Biochemist: What is the target, and where is the site?

Structural biologist: It is a DUF6894 domain-containing protein from Sphingomonas, possibly just one domain of it. The site spans one face of a helix and the neighboring strands and loops.

Biochemist: The target sequence is: MIQIVDRQEQLLYEPAMPIFHIHIINQHSDCPDPEGHDLIDLEVARRVAIAGVREFLAHEIVKKGMLDLRGRVNIEDDEGVILASFPFDDAINVVGRAAV

The starting design, a 94-residue minibinder, is: MEEEDDEEVKEVLLEQLEEFAEELSGDYKSKIRSLRRKLKNEPYAVALTIFRIRFEFLKEEAEDDDDDEEEIEKAYNRLLSAVRTVKKRLRRRR

The two are predicted to dock like this:
Amino acid sequence: MIQIVDRQEQLLYEPAMPIFHIHIINQHSDCPDPEGHDLIDLEVARRVAIAGVREFLAHEIVKKGMLDLRGRVNIEDDEGVILASFPFDDAINVVGRAAV
Amino acid sequence: MEEEDDEEVKEVLLEQLEEFAEELSGDYKSKIRSLRRKLKNEPYAVALTIFRIRFEFLKEEAEDDDDDEEEIEKAYNRLLSAVRTVKKRLRRRR
């Protein structure tokens, strides 16, 4: 069977879940998402993306002692259209110092 | 949406991670088992994202050893293939 994306959508009420590609992009390296995620909607995709950014940032803190917020995440559909984009700042809250 | 479908995909991922850990020794074995434990406590969608990100980190750590990098890349492709197979089966059920 060729890729599941075929003409079955024309024949009946097809509940094919949307696919969201969650690309993490920073100044030094990327964490692309070529496979994507079958998720119910964009709101869920945003929550997954926030968790991914937090994981990415946590790794850099552990490895380098650095919190580098100059990156962003792009959430795209299968056609490469950007459905949402937000900076790493939106995934975390920095507390305990005057953030300037 | 069915929590059973999500659970089935996550269980396959966890099984594949343990199989991979059994092939490893030292730091990589410990890291893969730690990853498996972390994913077990996360919802499926989050677990898949963390899985992808953590494997990119493992590949970066292995860049200085061609044998380690190749082993990690083969394992990633195997795990990804298993996930694809389960997702394909679940889409057919819908």

Structural biologist: Every structure and effect on binding here comes from computation, with nothing measured. Each variant is compared with the reference, the best design so far.

Biochemist: True or false: F57Y, in the binder's third helix, is predicted to bind less tightly than the start.

Structural biologist: True. The binder's Phe57 rests against the target's Phe56 and His59. Tyrosine keeps both contacts and adds a hydrogen bond to the Phe56 backbone, which may not repay the cost of stripping water from its hydroxyl.

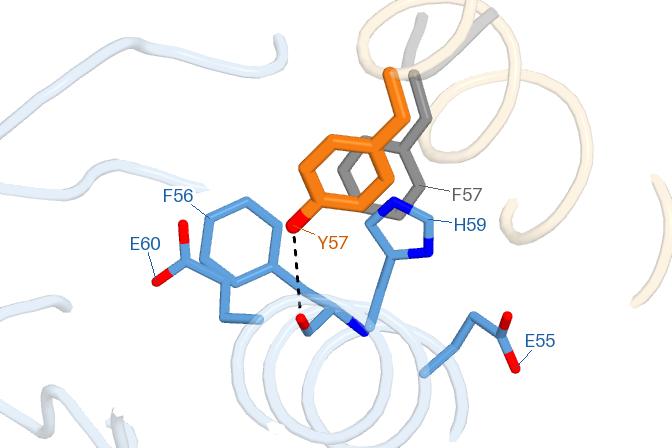
F57Y beside the target's Phe56 and His59, with the old side chain gray, the new one orange and target residues blue. In every panel, a dashed line is a polar contact in that particular model; the text goes by what most predictions agree on, which may be fewer bonds.

Biochemist: What do I50P, R52F and I53L together do to the predicted strength of the complex?

Structural biologist: They weaken it greatly, leaving no reliable placement for the binder. Originally its Ile50 touches the target's Glu55, Arg52 grips the backbone and Asp33, and Ile53 nestles among Ile24, Cys31, Gly52 and Phe56. Proline may disrupt the third helix, and phenylalanine cannot replace arginine's polar bonds, but the blame cannot be divided.

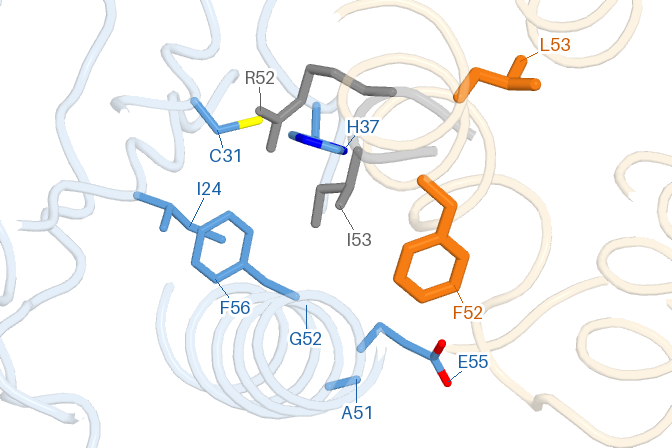
R52F and I53L with the target's Ile24, Cys31, His37 and Phe56.

Biochemist: Assume K29R, in the second helix. Is binding predicted to drop?

Structural biologist: No, it stays about level. Neither side chain makes lasting contact with the target, and the charge is unchanged. The start remains the reference.

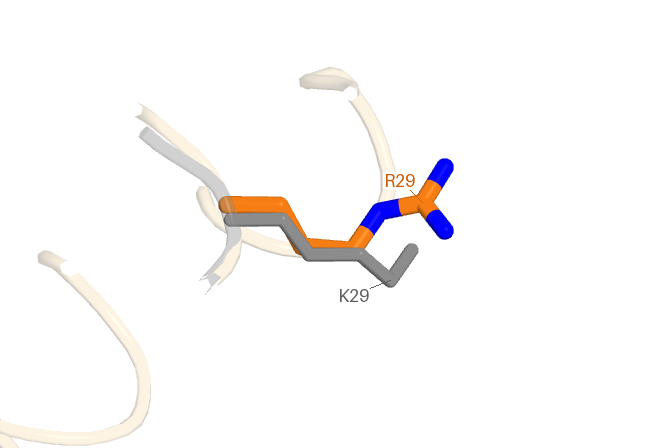
K29R, with no target residue near enough to draw.

Biochemist: Is the combination of L48M, F57I and E61V harmful or helpful?

Structural biologist: Harmful, the predictions suggest. Met48 only grazes the target's His37, where leucine packed. Ile57 keeps the target's His59 but loses Phe56, and Val61 gives up the salt bridge to its Lys63. The binder's Leu80 also leaves the target's Glu35. Any of these losses could contribute.

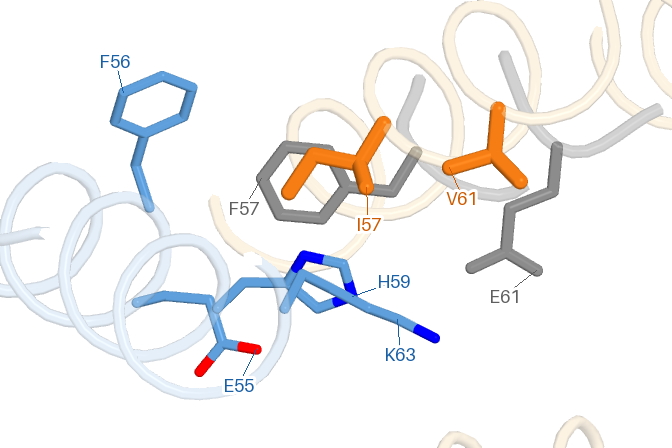
F57I and E61V near the target's Phe56, His59 and Lys63.

Biochemist: Are L48M, I50F and L79I together an upgrade or a downgrade?

Structural biologist: A predicted upgrade, and all three enter the new reference. Phe50 reaches the target's Ala51 as well as Glu55, and the binder's Ala45 meets the target's Val48. Met48 again only brushes His37, Leu80 again loses Glu35, and position 79, in the fourth helix, has no lasting contact either way. The ring's broader coverage is a plausible cause, though no swap is isolated here.

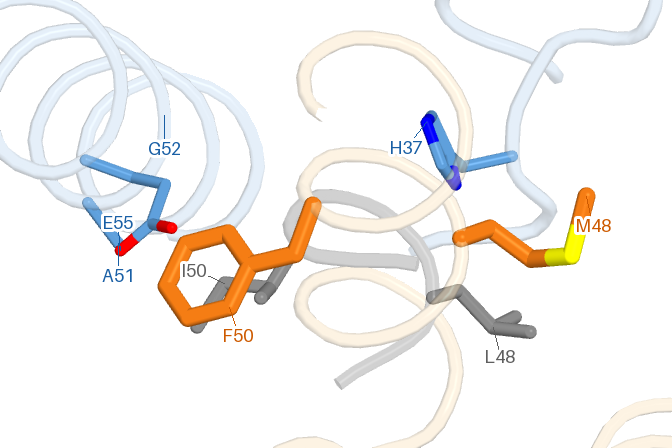
I50F and L48M with the target's His37, Ala51, Gly52 and Glu55.

Biochemist: What does F50R do to predicted affinity?

Structural biologist: It reduces it sharply, and no dependable binding arrangement emerges. The target's Glu55 might seem a good partner for arginine, but the ring also covers its Ala51. That small nonpolar surface probably suits a charged group poorly.

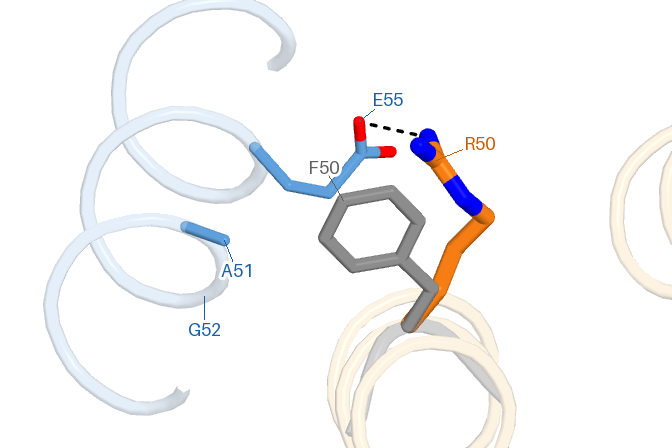
F50R facing the target's Ala51, Gly52 and Glu55.

Biochemist: True or false: E2R, in the first helix, is predicted to bind less tightly than the reference.

Structural biologist: False; binding is roughly equal. Glu2 has no lasting contact in this comparison, and arginine just skims the target's Glu14. Opposite charges at an exposed edge probably gain little.

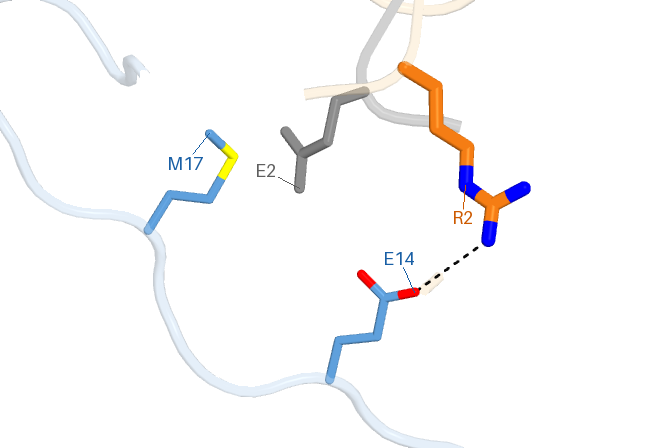
E2R near the target's Glu14 and Met17.

Biochemist: What does R52S do to the modelled strength of the complex?

Structural biologist: It weakens it greatly. The binder's Arg52 hydrogen-bonds to the backbone of the target's Ile22, Cys31 and Pro32, lies against Pro32 and Asp33, and forms a salt bridge with Asp33. Serine keeps none of this, presumably being too short, and Leu80 regaining the target's Glu35 does not compensate. This single swap marks Arg52 as an anchor.

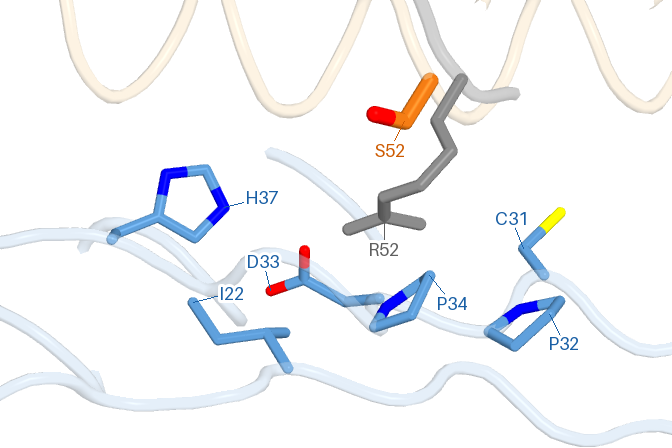
R52S with the target's Ile22, Cys31, Pro32 and Asp33.

Biochemist: Assume E56D, one helical turn further along. Is binding predicted to drop?

Structural biologist: No, it holds about level. Both acids lie against the target's Cys31, so shortening the side chain seems to matter little.

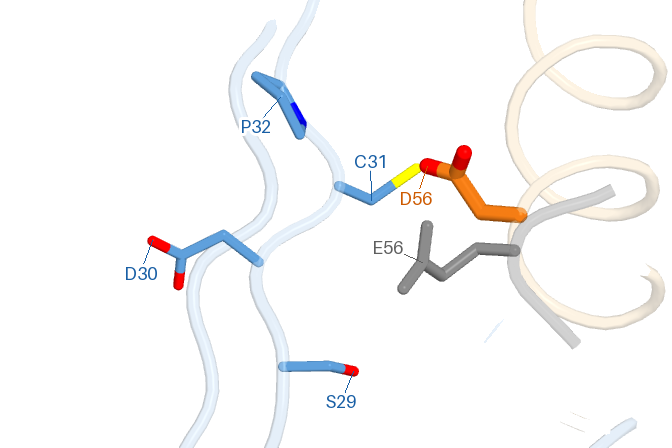
E56D beside the target's Ser29, Asp30 and Cys31.

Biochemist: Is E56M harmful or helpful?

Structural biologist: Helpful, by prediction, and it joins the reference. The binder's Met56 trades the target's Cys31 for Ser29 and Phe56. A flexible nonpolar chain can settle against that aromatic ring, which probably suits the spot better than either acid.

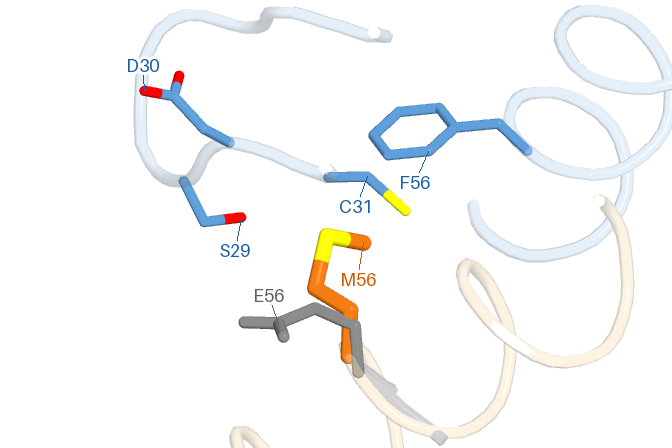
E56M with the target's Ser29, Cys31 and Phe56.

Biochemist: Is F50L an upgrade or a downgrade?

Structural biologist: A predicted downgrade. In this reference, Phe50 covers the target's Ala51, Gly52 and Glu55, while leucine reaches only Glu55. Other contacts reshuffle: the binder's Glu61 gains a salt bridge to Lys63, and its Lys87 loses one to Glu35. Small target residues seem to leave a shallow surface that a ring fills better than leucine.

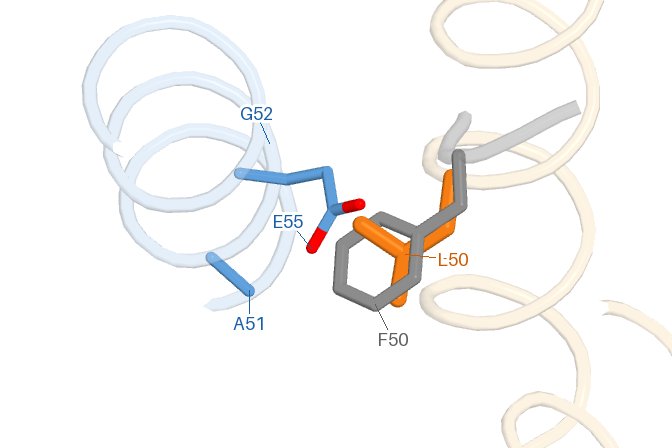
F50L against the target's Ala51, Gly52 and Glu55.

Biochemist: What does R54Y do to predicted affinity?

Structural biologist: It leaves it about the same. Tyrosine keeps arginine's contact with the target's His59 but loses the salt bridge to Glu55. The binder shifts: its Lys38 also loses Glu55, Phe50 leaves Ala51, and Arg52 releases Ile22. Its Tyr44 meets the target's His37, while its Glu42 presses against the like-charged Glu55. These contacts don't readily explain the even result.

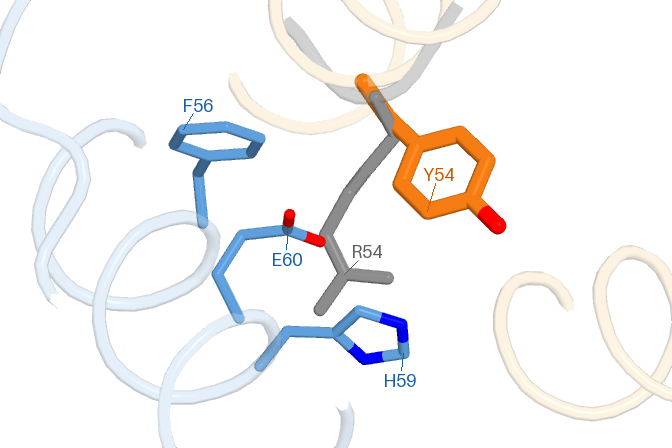
R54Y near the target's Phe56, His59 and Glu60, with the old binder laid onto the new pose.

Biochemist: True or false: I53V is predicted to bind less tightly than the reference.

Structural biologist: False; the two are roughly equal. Valine keeps the target's Glu55 and Phe56 but no longer reaches Ile24 or Gly52. The binder's Arg54 and Met56 pick up packing on Glu55 and Cys31 respectively, perhaps compensating, though its Val46 loses Val48.

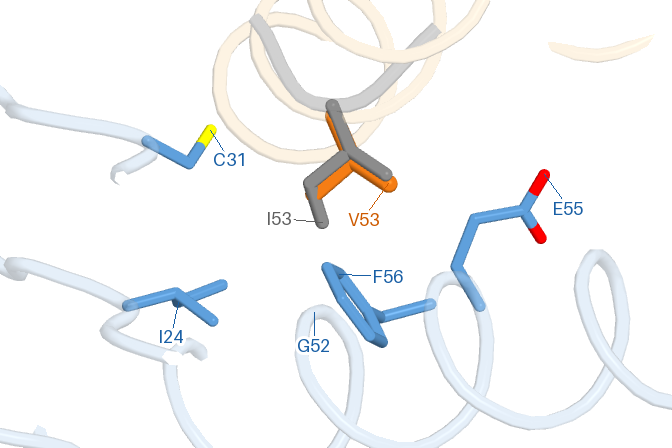
I53V among the target's Ile24, Gly52, Glu55 and Phe56.

Biochemist: What does K31L, in the second helix, do to the computed strength of the complex?

Structural biologist: Nothing notable. Neither residue holds a steady contact, yet the binder moves. Its Glu42 and Tyr44 approach the target's Glu55 and His37, Phe50 leaves Ala51, and Arg52 loses its bonds to the Cys31 and Pro32 backbone. Why that costs so little is unclear.

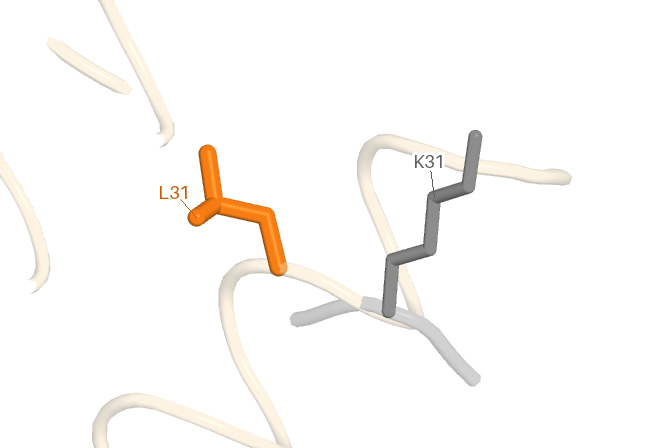
K31L, with the old binder laid onto the new pose and no target residue near enough to draw.

Biochemist: Assume Y44L, in the third helix. Is binding predicted to drop?

Structural biologist: No, it is predicted to rise, so Leu44 enters the reference. Neither side chain has a lasting target contact. Elsewhere, the binder's Lys87 exchanges a salt bridge with the target's Glu35 for a hydrogen bond to the Gly36 backbone. The benefit may be indirect, and the contacts don't establish its cause.

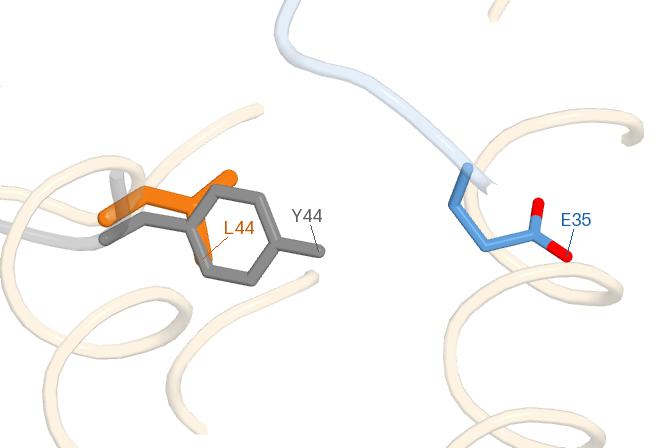
Y44L with the target's Glu35.

Biochemist: Are E60Y, E61K and K87W together harmful or helpful?

Structural biologist: Very harmful in the prediction, with no trustworthy placement left. In the reference, the binder's Glu60 hydrogen-bonds to the target's Ser29, Glu61 pairs with Lys63, and Lys87 holds Gly36 and Asp38. Lys61 would face a like charge, and tryptophan cannot form a salt bridge, but the individual costs are unknown.

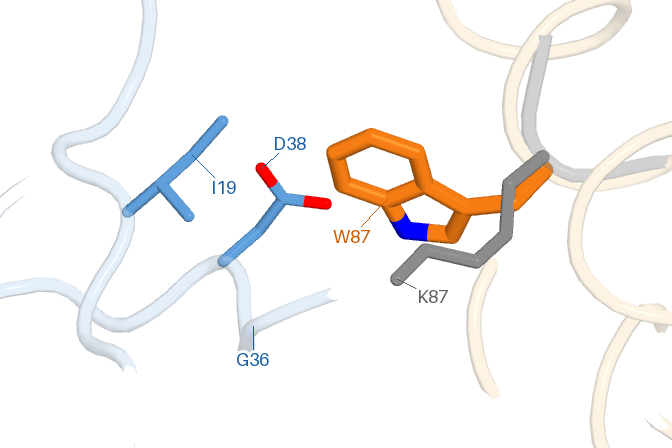
K87W near the target's Ile19, Gly36 and Asp38, with the variant laid onto the earlier design's pose.

Biochemist: Which design is best overall?

Structural biologist: The one carrying Y44L, L48M, I50F, E56M and L79I. It is predicted to bind far better than the start, with a confidently modelled interface.

Its sequence is: MEEEDDEEVKEVLLEQLEEFAEELSGDYKSKIRSLRRKLKNEPLAVAMTFFRIRFMFLKEEAEDDDDDEEEIEKAYNRILSAVRTVKKRLRRRR

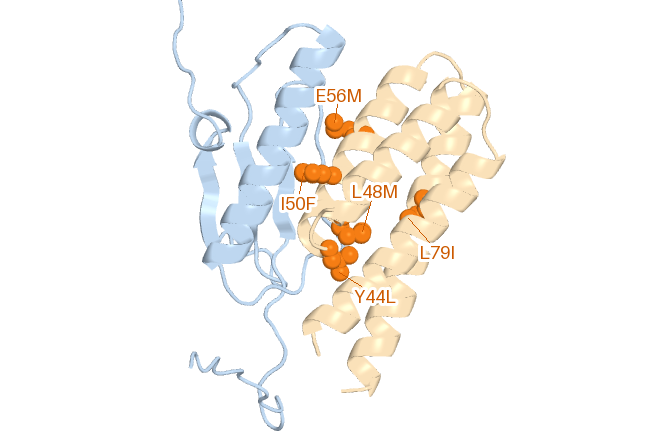
The final complex, with the target pale blue, the binder pale orange and side chains that differ from the start as orange spheres.

Biochemist: So what does this target want from a binder?

Structural biologist: The predictions favor a helix that sets a polar anchor beside a nonpolar face. The anchor is the binder's Arg52, long enough to reach the target's backbone and Asp33. The face needs a broad ring at 50 over the target's Ala51 and Glu55, with isoleucine or valine at 53, methionine at 56 and phenylalanine at 57 gathered around its Phe56. Leucine is preferred to tyrosine at 44, for unclear reasons.

Around that core, the final model pairs the binder's Lys38 and Arg54 with the target's Glu55, Glu61 with Lys63, Arg84 with Glu35, and Lys87 and Arg91 with Asp38. Their separate worth is uncertain, and position 54 accepts tyrosine. The predictions argue against serine at 52, arginine or leucine at 50, a hydroxyl on the ring at 57, and replacing the charged residues at 60, 61 and 87 all at once.